This page follows a small designed binder, 76 residues long, against the HpaII modification methylase, an enzyme that methylates DNA. Every structure and every outcome here is computed, and none has been measured.

Target sequence (one domain or more of the methylase): MKRPINVLSLFDGISVAQLALNQLNIRINQYFASEIDNNAIKVTQHHFPGTIQLGDVRSITDEVIQSLPPIDLMVFGSPCQDLSNMNKNRKGLEGEKSGLFYEALRILEAVKPKYWLMENVGSMSKKDRKIITKLLGVEPLAINSNLTSSQNRNRLYWTNIPNVQVPQDRKIILQSIVEGGFVDRRKSNAVLTKNIPHTVAGLKRYLTKSIGGVVFLDKSFAYGSKEDKLEILEQHNNESVKQLFRPFTVTELERLQTLPDNYTSCVLKKTASHHTIGNGFTVETIKHILSYADFNSIDNER
Starting binder sequence: SRREELIQIIANIAKKGKKAYKRLRKLRGEDDDDDDDDDDDDDDDDDIAGLSEEELEALLKKLTLQMAKAIKELLA

Folding the sequences together gives this model.
């Protein structure tokens, strides 16, 4: 007998955790979300209008927590830009004890869910990783979403869900998900909220620093050497370079995170879609982890 | 339906709480992070713009209690 579960999702974003549970055919009774990005909320409420939006995590006080039903699953993602290695001025967890991670920890300890899952960037310092590991009481599992998608996206996952294994490589290549054109690599760089290459400078940064993602419009250019591409690029300006490449479409960005086509673009414009996709999880990675949870187990251990 | 009304009521409380916290952080000098790129915060709520730090804290406590009450009603 499988009863519907109650979920609390902090930094819910576009509700990938809810989508993952839905695709696993796990019935949800109540889904409570904490999210402040209006664009992300719009996507969530479009697909899941029954979602109960609690707003800012700081608003989830003891009074609000006491009003919640027993929570079967709590999920919280990468809330803190201070931990991203793309931000050169990051402060780390040791430098900011009142940050959003500690608010999430307060709520986790008060709610005491059956299962919980926390995600964060794989590039975090070993010091911050040890702090989180000590506070959560479990070692993280590193999973790169290149095993479940066409995107290189290395993340750390802390969970009390038992026996979670690294997924098998599904061998999904970037060329198989693009909407025409040619790609120069087997897996895309991680989808970010910024750094969309659409100029000569943007393409140079992609070629030299592996930042961003492009689709090439000419086969011989796509398969040429980096040095040949850079030489050809010297002969282009920001208008003429559009003959050589384009950025990913929103649909392609959605596919990089293994979202359904048009999941975000049904209600958002391009720039807003990109931002919400870049902040989110890879759906198939979250599905893999959550598939190990047995919500109807009587003898659950933590 | 009443359930849909309560979900909307909770969402409205959450929206006002978000604005109150943002204003409170400004008054306390805590809004120095580089991710505050939301451009819809200047046209929304004159009720919040004139409040002192103490009044914002009181408002946030009131909103928290209202949210808890709405959730209890939703689940009843």
């Amino acid at each position: 007998m499988k009863r519907p579960i109650n979920v609390l999702s902090l930094f819910d974003g576009i509700s990938v955790a809810q989508l993952a549970l839905n695709q696993l055919n796990i019935r949800i009774n109540q889904y409570f979300a904490s999210e402040i990005d209006n664009n992300a909320i719009k996507v969530t409420q479009h697909h899941f209008p029954g979602t109960i939006q609690l707003g800012d995590v700081r608003s989830i006080t003891d009074e609000v927590i006491q009003s919640l039903p027993p929570i079967d699953l709590m999920v919280f993602g990468s809330p803190c830009q201070d931990l991203s290695n793309m931000n050169k001025n990051r402060k780390g967890l040791e430098g900011e004890k009142s940050g959003l991670f500690y608010e999430a920890l307060r709520i986790l300890e008060a709610v005491k869910p059956k299962y919980w899952l926390m995600e964060n960037v794989g590039s975090m310092s070993k010091k911050d990783r040890k702090i989180i590991t000590k506070l959560l009481g479990v070692e993280p599992l590193a999973i790169n979403s290149n095993l479940t998608s066409s995107q290189n996206r290395n993340r750390l996952y802390w969970t009390n869900i038992p026996n979670v294994q690294v997924p098998q490589d599904r061998k999904i290549i970037l060329q198989s998900i693009v909407e025409g054109g040619f790609v120069d690599r087997r897996k895309s760089n991680a989808v970010l909220t910024k750094n969309i290459p659409h100029t000569v400078a943007g393409l140079k940064r992609y070629l030299t620093k592996s930042i961003g993602g492009v689709v090439f419009l000419d086969k011989s250019f796509a398969y040429g050497s980096k040095e040949d591409k850079l030489e050809i690029l010297e002969q282009h300006n920001n208008e003429s370079v559009k003959q050589l490449f384009r950025p990913f479409t929103v649909t392609e960005l959605e596919r990089l995170q293994t979202l359904p086509d048009n999941y975000t673009s049904c209600v958002l414009k391009k720039t807003a879609s990109h931002h919400t996709i870049g902040n989110g999880f890879t759906v198939e990675t979250i599905k893999h982890i959550l598939s190990y949870a047995d919500f109807n187990s009587i003898d659950n251990e933590r | 339906s009443r359930r849909e009304e309560l979900i909307q009521i909770i969402a409205n409380i959450a929206k006002k709480g978000k604005k109150a916290y943002k204003r409170l952080r400004k008054l306390r000098g805590e809004d120095d992070d580089d991710d505050d790129d939301d451009d819809d915060d200047d046209d929304d709520d004159d009720d919040i713009a004139g409040l002192s730090e103490e009044e914002l804290e009181a408002l946030l406590k009131k909103l928290t209690l209202q949210m808890a009450k709405a959730i209890k009603e939703l689940l009843a």

The starting design sits on the target with two helices, its first and its last. Between them runs a long, flexible-looking stretch made mostly of aspartates. On the first helix, binder I7, I10 and A14 pack on target G50, I52 and L54 in turn. Further along, binder K18 reaches the backbone of target I36, and binder Y21 lies against target R58. Binder R3, near the start of the chain, hydrogen-bonds to target Q30. On the last helix, binder M67 packs on target L54 and V64, L74 on I52, and L75 on Q30 and P69. Around them, binder T64, L65, A68, I71 and K72 line up along target T61, E63 and S67. The site is therefore a greasy strip with polar and charged residues at its edges. This design is the first baseline, and each mutant below is compared with the baseline of its moment.

The first mutant carries A68R, on the last helix. The thing to know about A68R is that it is predicted to weaken the interaction with the target, and by a large margin. In the baseline, A68 is a small side chain packed on target E63. The arginine has the opposite charge to E63, which looks attractive on paper, but the model finds no reliable placement for it. A likely reason is size: a long side chain has to fit where a methyl group sat. The baseline stays as it is.

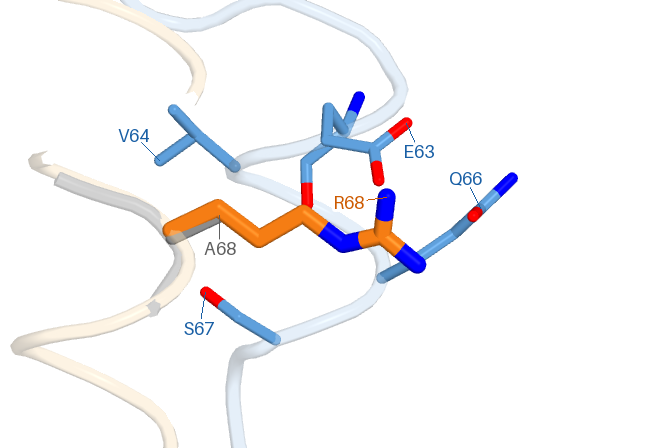
A68R on the last helix, laid onto the earlier pose, with the old side chain in gray, the new one in orange and target residues E63, V64, Q66 and S67 in blue. Each close-up shows one of several predicted models, with close polar atoms joined by dashes; the text follows the consensus of the predictions, so the two can differ.

The next mutant changes L65, three positions earlier on the same helix, to lysine. L65K in the binder is expected to raise affinity for the target, a plain gain. The leucine packs on target E63, pairing a greasy side chain with an acidic one. The lysine stays against E63 and brings a positive charge to it, which probably suits that neighbor better. Binder T64 also picks up a hydrogen bond to target T61. L65K becomes part of the new baseline.

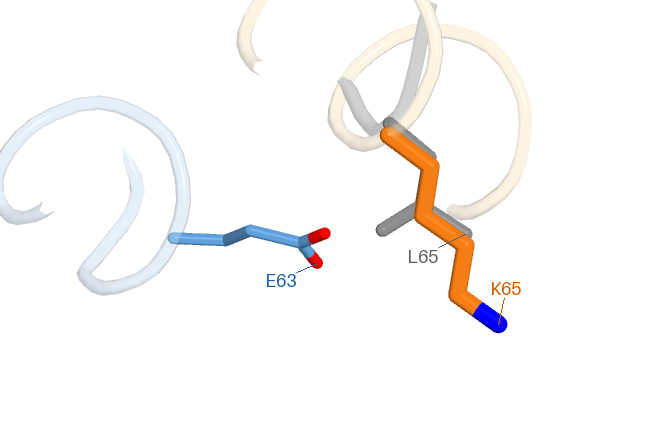
L65K beside target residue E63.

Two substitutions come together in R25Q/M67N, one on each interface helix. R25Q/M67N appears detrimental to binding in the predictions, and strongly so. R25 sits close to target R58, a like-charge neighbor, and the glutamine removes that clash but has only a faint contact with target N85. M67 packs on target L54 and V64. The asparagine instead hydrogen-bonds to the backbone of L54 and to S59, and also packs on S59. The whole binder settles in a different pose, so the loss can't be assigned to either substitution. One plausible factor is the exchange of a greasy side chain for a polar one against L54 and V64. The baseline is unchanged.

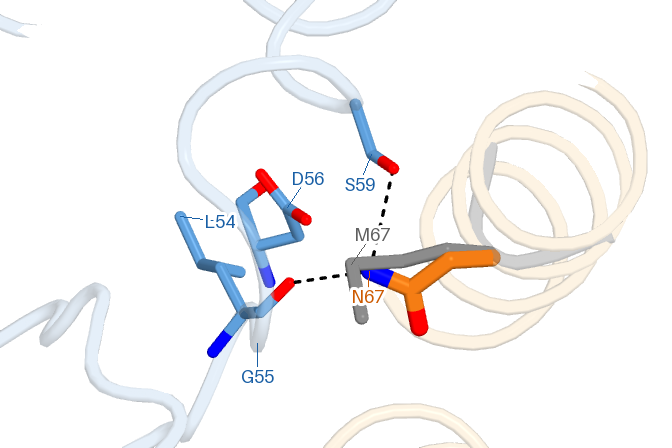
M67N, from the R25Q/M67N mutant, near target residues L54, G55, D56 and S59.

D39V/I71L pairs a change in the acidic loop with one on the last helix. Entry for the D39V/I71L variant of this binder. Predicted verdict: impaired binder, by a large margin. D39 has no steady contact with the target, and neither does the valine. I71 packs on target S67, while the leucine touches F32 and L54 as well. On the other side of the ledger, T64 loses its hydrogen bond to T61 and K65 no longer packs on E63. The added greasy contacts would suggest a better fit, so the contacts don't really explain the size of the drop, and the two substitutions are not separated. The baseline holds.

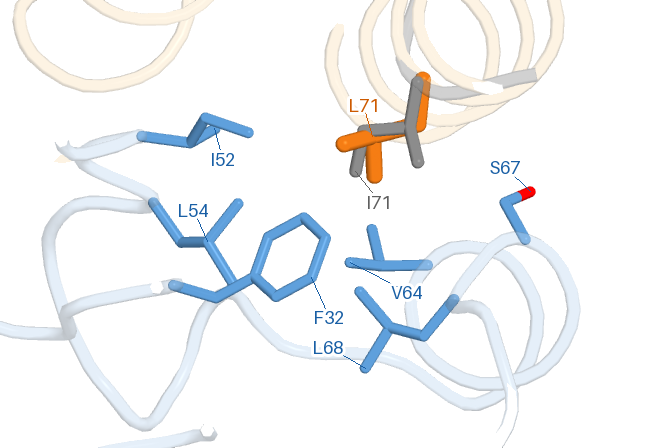
I71L, from the D39V/I71L mutant, among target residues F32, I52, L54, V64, S67 and L68.

A11D goes into the first helix, where A11 only grazes target Q53. A11D is expected to weaken binding, again by a large margin. The model can't place the aspartate with any certainty. The inference is that a negative charge finds no partner here, since the alanine's only neighbor is an uncharged glutamine. The baseline keeps its alanine.

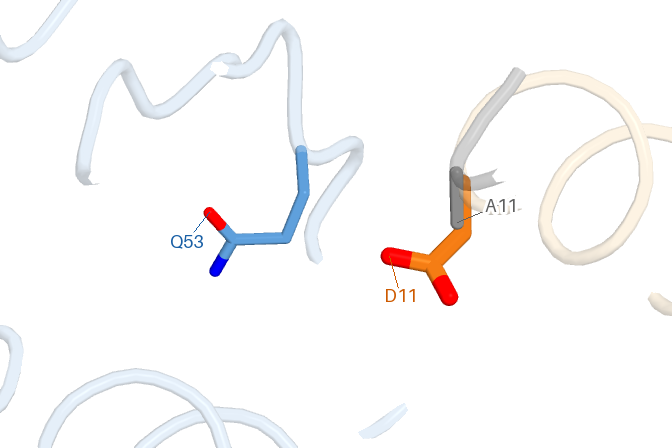
A11D near target residue Q53.

Y21H/D35G joins a first-helix change to one in the acidic loop. The thing to know about Y21H/D35G is that it is predicted to strengthen the interaction with the target, a plain improvement. Y21 packs on target R58 and hydrogen-bonds to it. The histidine still packs on R58, adds contact with D56 and hydrogen-bonds to S59. A smaller, polar ring probably suits this polar corner of the target. Position 35 has no steady contact before or after, and T64 loses its hydrogen bond to T61. The histidine has the more visible effect at the interface, but the pair was only tested together. Both substitutions enter the baseline.

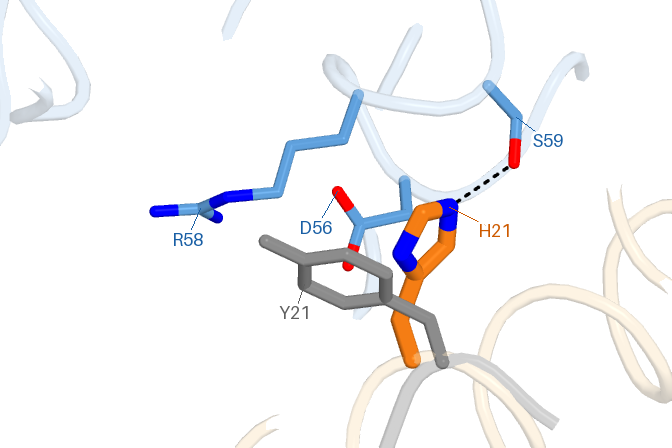
Y21H, from the Y21H/D35G mutant, with target residues D56, R58 and S59.

I10L/K72R makes one conservative swap on each interface helix. I10L/K72R in the binder is expected to leave affinity for the target intact. Leucine packs on target I52 just as isoleucine does, and arginine packs on target S67 just as lysine does. Each swap keeps the character of its side chain, greasy in one case and positive in the other, which fits the flat result. The baseline is not replaced.

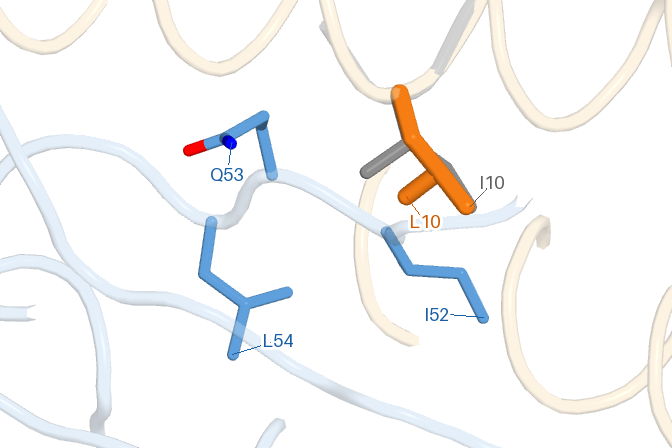
I10L, from the I10L/K72R mutant, near target residues I52, Q53 and L54.

A11Y returns to position 11 with a large aromatic side chain. A11Y appears inconsequential for binding, as far as the model can tell. The tyrosine packs on target I41 and Q53, where the alanine barely reaches Q53. Bulk is evidently tolerated in the model here, so the trouble with aspartate at this position is more likely its charge than its size. The extra contact brings no predicted gain, and the baseline stays.

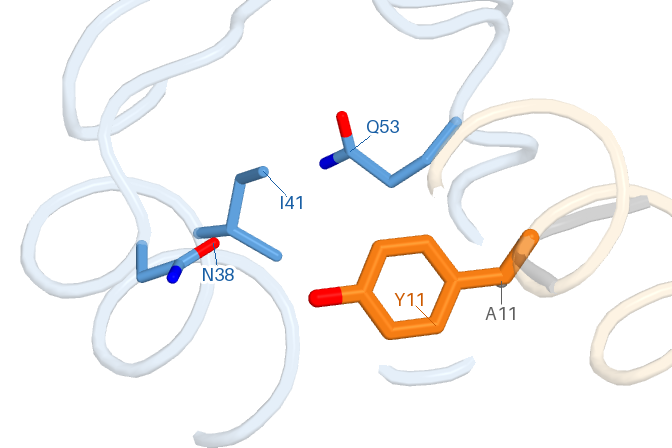
A11Y near target residues N38, I41 and Q53.

D34A removes one of the many acidic side chains in the loop. Entry for the D34A variant of this binder. Predicted verdict: equivalent binder. Neither the aspartate nor the alanine holds a steady contact with the target, so there is little to lose. The baseline is kept.

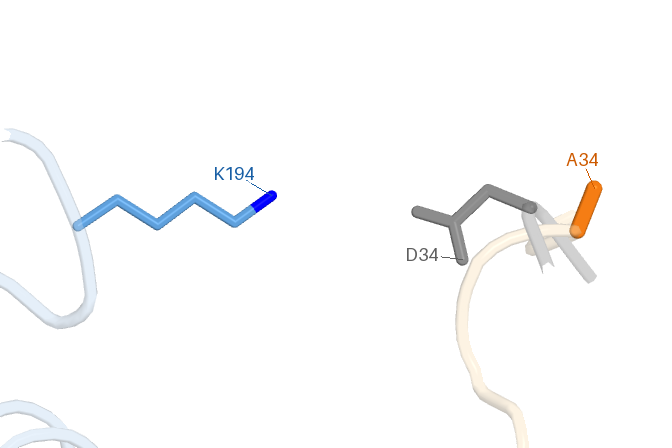
D34A, with target residue K194 as the nearest neighbor drawn.

R3S/T64I changes both interface helices near their starts. R3S/T64I is expected to weaken binding, a plain loss. R3 hydrogen-bonds to target Q30, and the shorter serine has no steady contact at all. T64 packs on target T61, and the isoleucine covers E63 too, while K65 loses its own contact with E63. The missing hydrogen bond at position 3 is a reasonable suspect, but the two substitutions are not tested apart. The baseline remains.

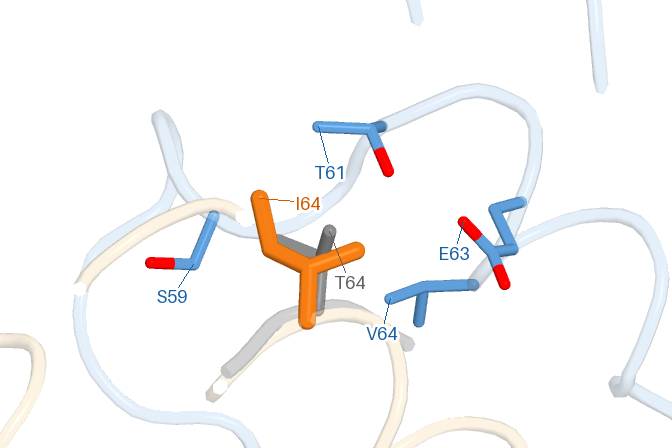
T64I, from the R3S/T64I mutant, with target residues S59, T61, E63 and V64.

A14G/K62E trims a first-helix side chain and reverses a charge on the last helix. The thing to know about A14G/K62E is that it is predicted to leave the interaction with the target alone. A14 packs on target L54, and the glycine keeps only light contact with L54, G55 and D56. Position 62 has no steady contact either way. K65 also loses its packing on E63, apparently without cost. The baseline doesn't change.

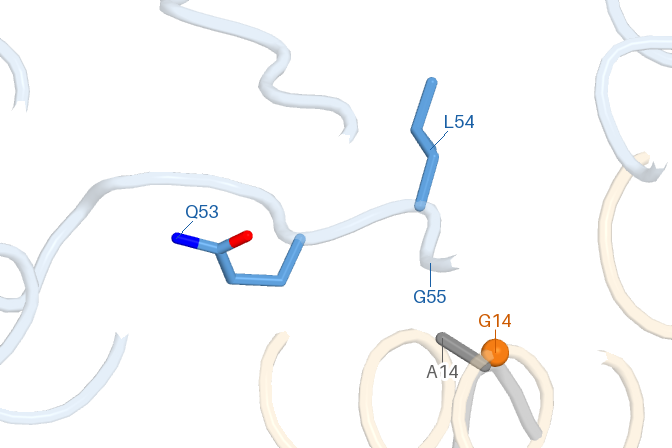
A14G, from the A14G/K62E mutant, near target residues Q53, L54 and G55.

D34A/K72R combines two substitutions already seen in other mutants. D34A/K72R in the binder is expected to leave affinity for the target intact. A34 makes no steady contact, and R72 packs on target S67 as the lysine does. The baseline stays put.

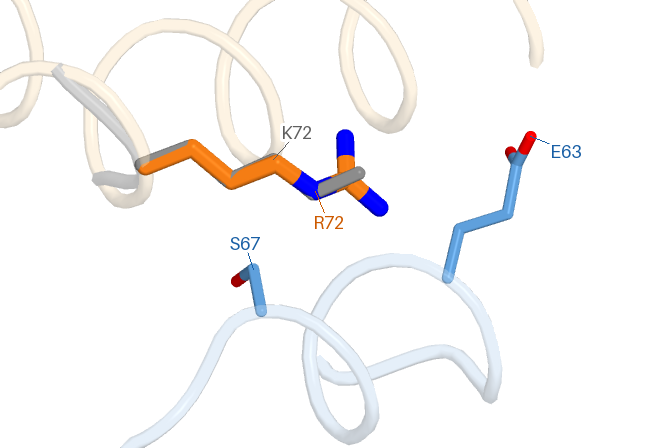
K72R, from the D34A/K72R mutant, with target residues E63 and S67.

K72R is also tried alone. By prediction, it appears inconsequential for binding. The arginine again packs on target S67, with the same positive charge as the lysine. The baseline keeps K72.

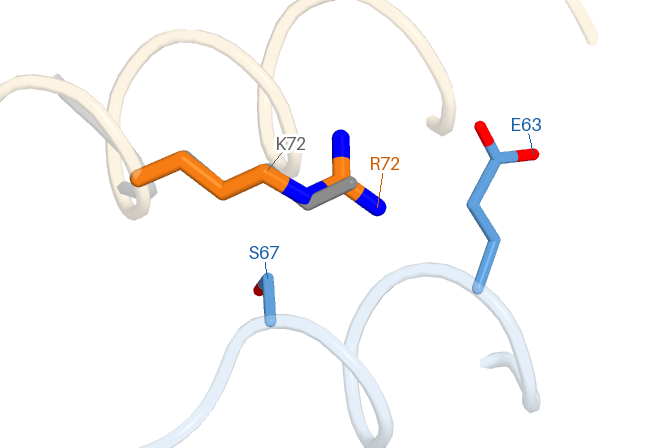
K72R as a single substitution, with target residues E63 and S67.

A14V puts a slightly larger greasy side chain on the first helix. Entry for the A14V variant of this binder. Predicted verdict: impaired binder, by a large margin. The valine packs on target L54 and adds G55, and R3 gains a hydrogen bond to the backbone of G50. However, K18 loses both its hydrogen bond to the backbone of I36 and its packing there, and H21 lets go of D56. The added bulk probably pushes this stretch of helix out of place. The baseline keeps the alanine.

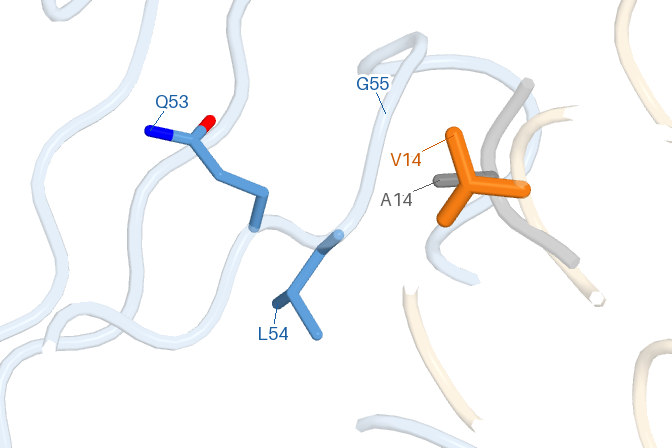
A14V against target residues Q53, L54 and G55.

A14G tests the smaller side chain by itself. A14G is expected to leave binding as is. The glycine only brushes L54 and G55, and T64 regains its hydrogen bond to T61. Losing the alanine's small contact seems to cost little. The baseline carries through unchanged.

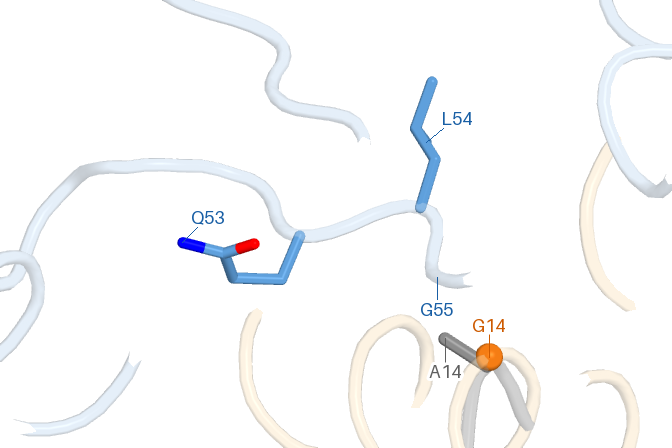
A14G as a single substitution near target residues Q53, L54 and G55.

The best design overall is the starting sequence with L65K, Y21H and D35G, and it is predicted to bind far better than the start.

Final binder sequence: SRREELIQIIANIAKKGKKAHKRLRKLRGEDDDDGDDDDDDDDDDDDIAGLSEEELEALLKKLTKQMAKAIKELLA

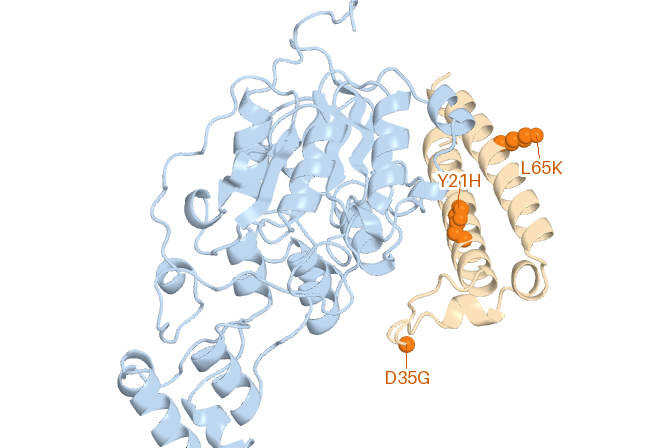
The whole final complex, with the target in pale blue, the binder in pale orange and the side chains that differ from the start as orange spheres.

In the final model, K65 sits on target E63, and H21 touches D56 and R58 while hydrogen-bonding to S59. R25 forms a salt bridge with D56 despite the nearby R58, and loop residue D36 forms one with K194.

Taken together, the predictions favor a binder that lays two helices along target I52, L54 and V64 and matches the polar rim around them. Positions 10, 67 and 74 carry the greasy contacts. Leucine serves as well as isoleucine at 10, and losing the methionine at 67 is risky, though that was only seen alongside R25Q. Position 65 wants a positive side chain facing E63. Position 21 seems to favor a compact polar ring near D56 and S59, with the caveat that D35G came with it. Position 72 accepts either lysine or arginine.

Small residues are the safer choice where the helices run close to the target: alanine at 68, and alanine or glycine at 14. Position 11 takes a tyrosine but not an aspartate. Keeping R3 near Q30 looks prudent, as does keeping I71 on S67, although both were changed only in pairs. What the predictions advise against is bulk at 14 or 68 and a negative charge at 11. They also show that extra contacts alone don't make a better binder, as A14V and D39V/I71L both illustrate.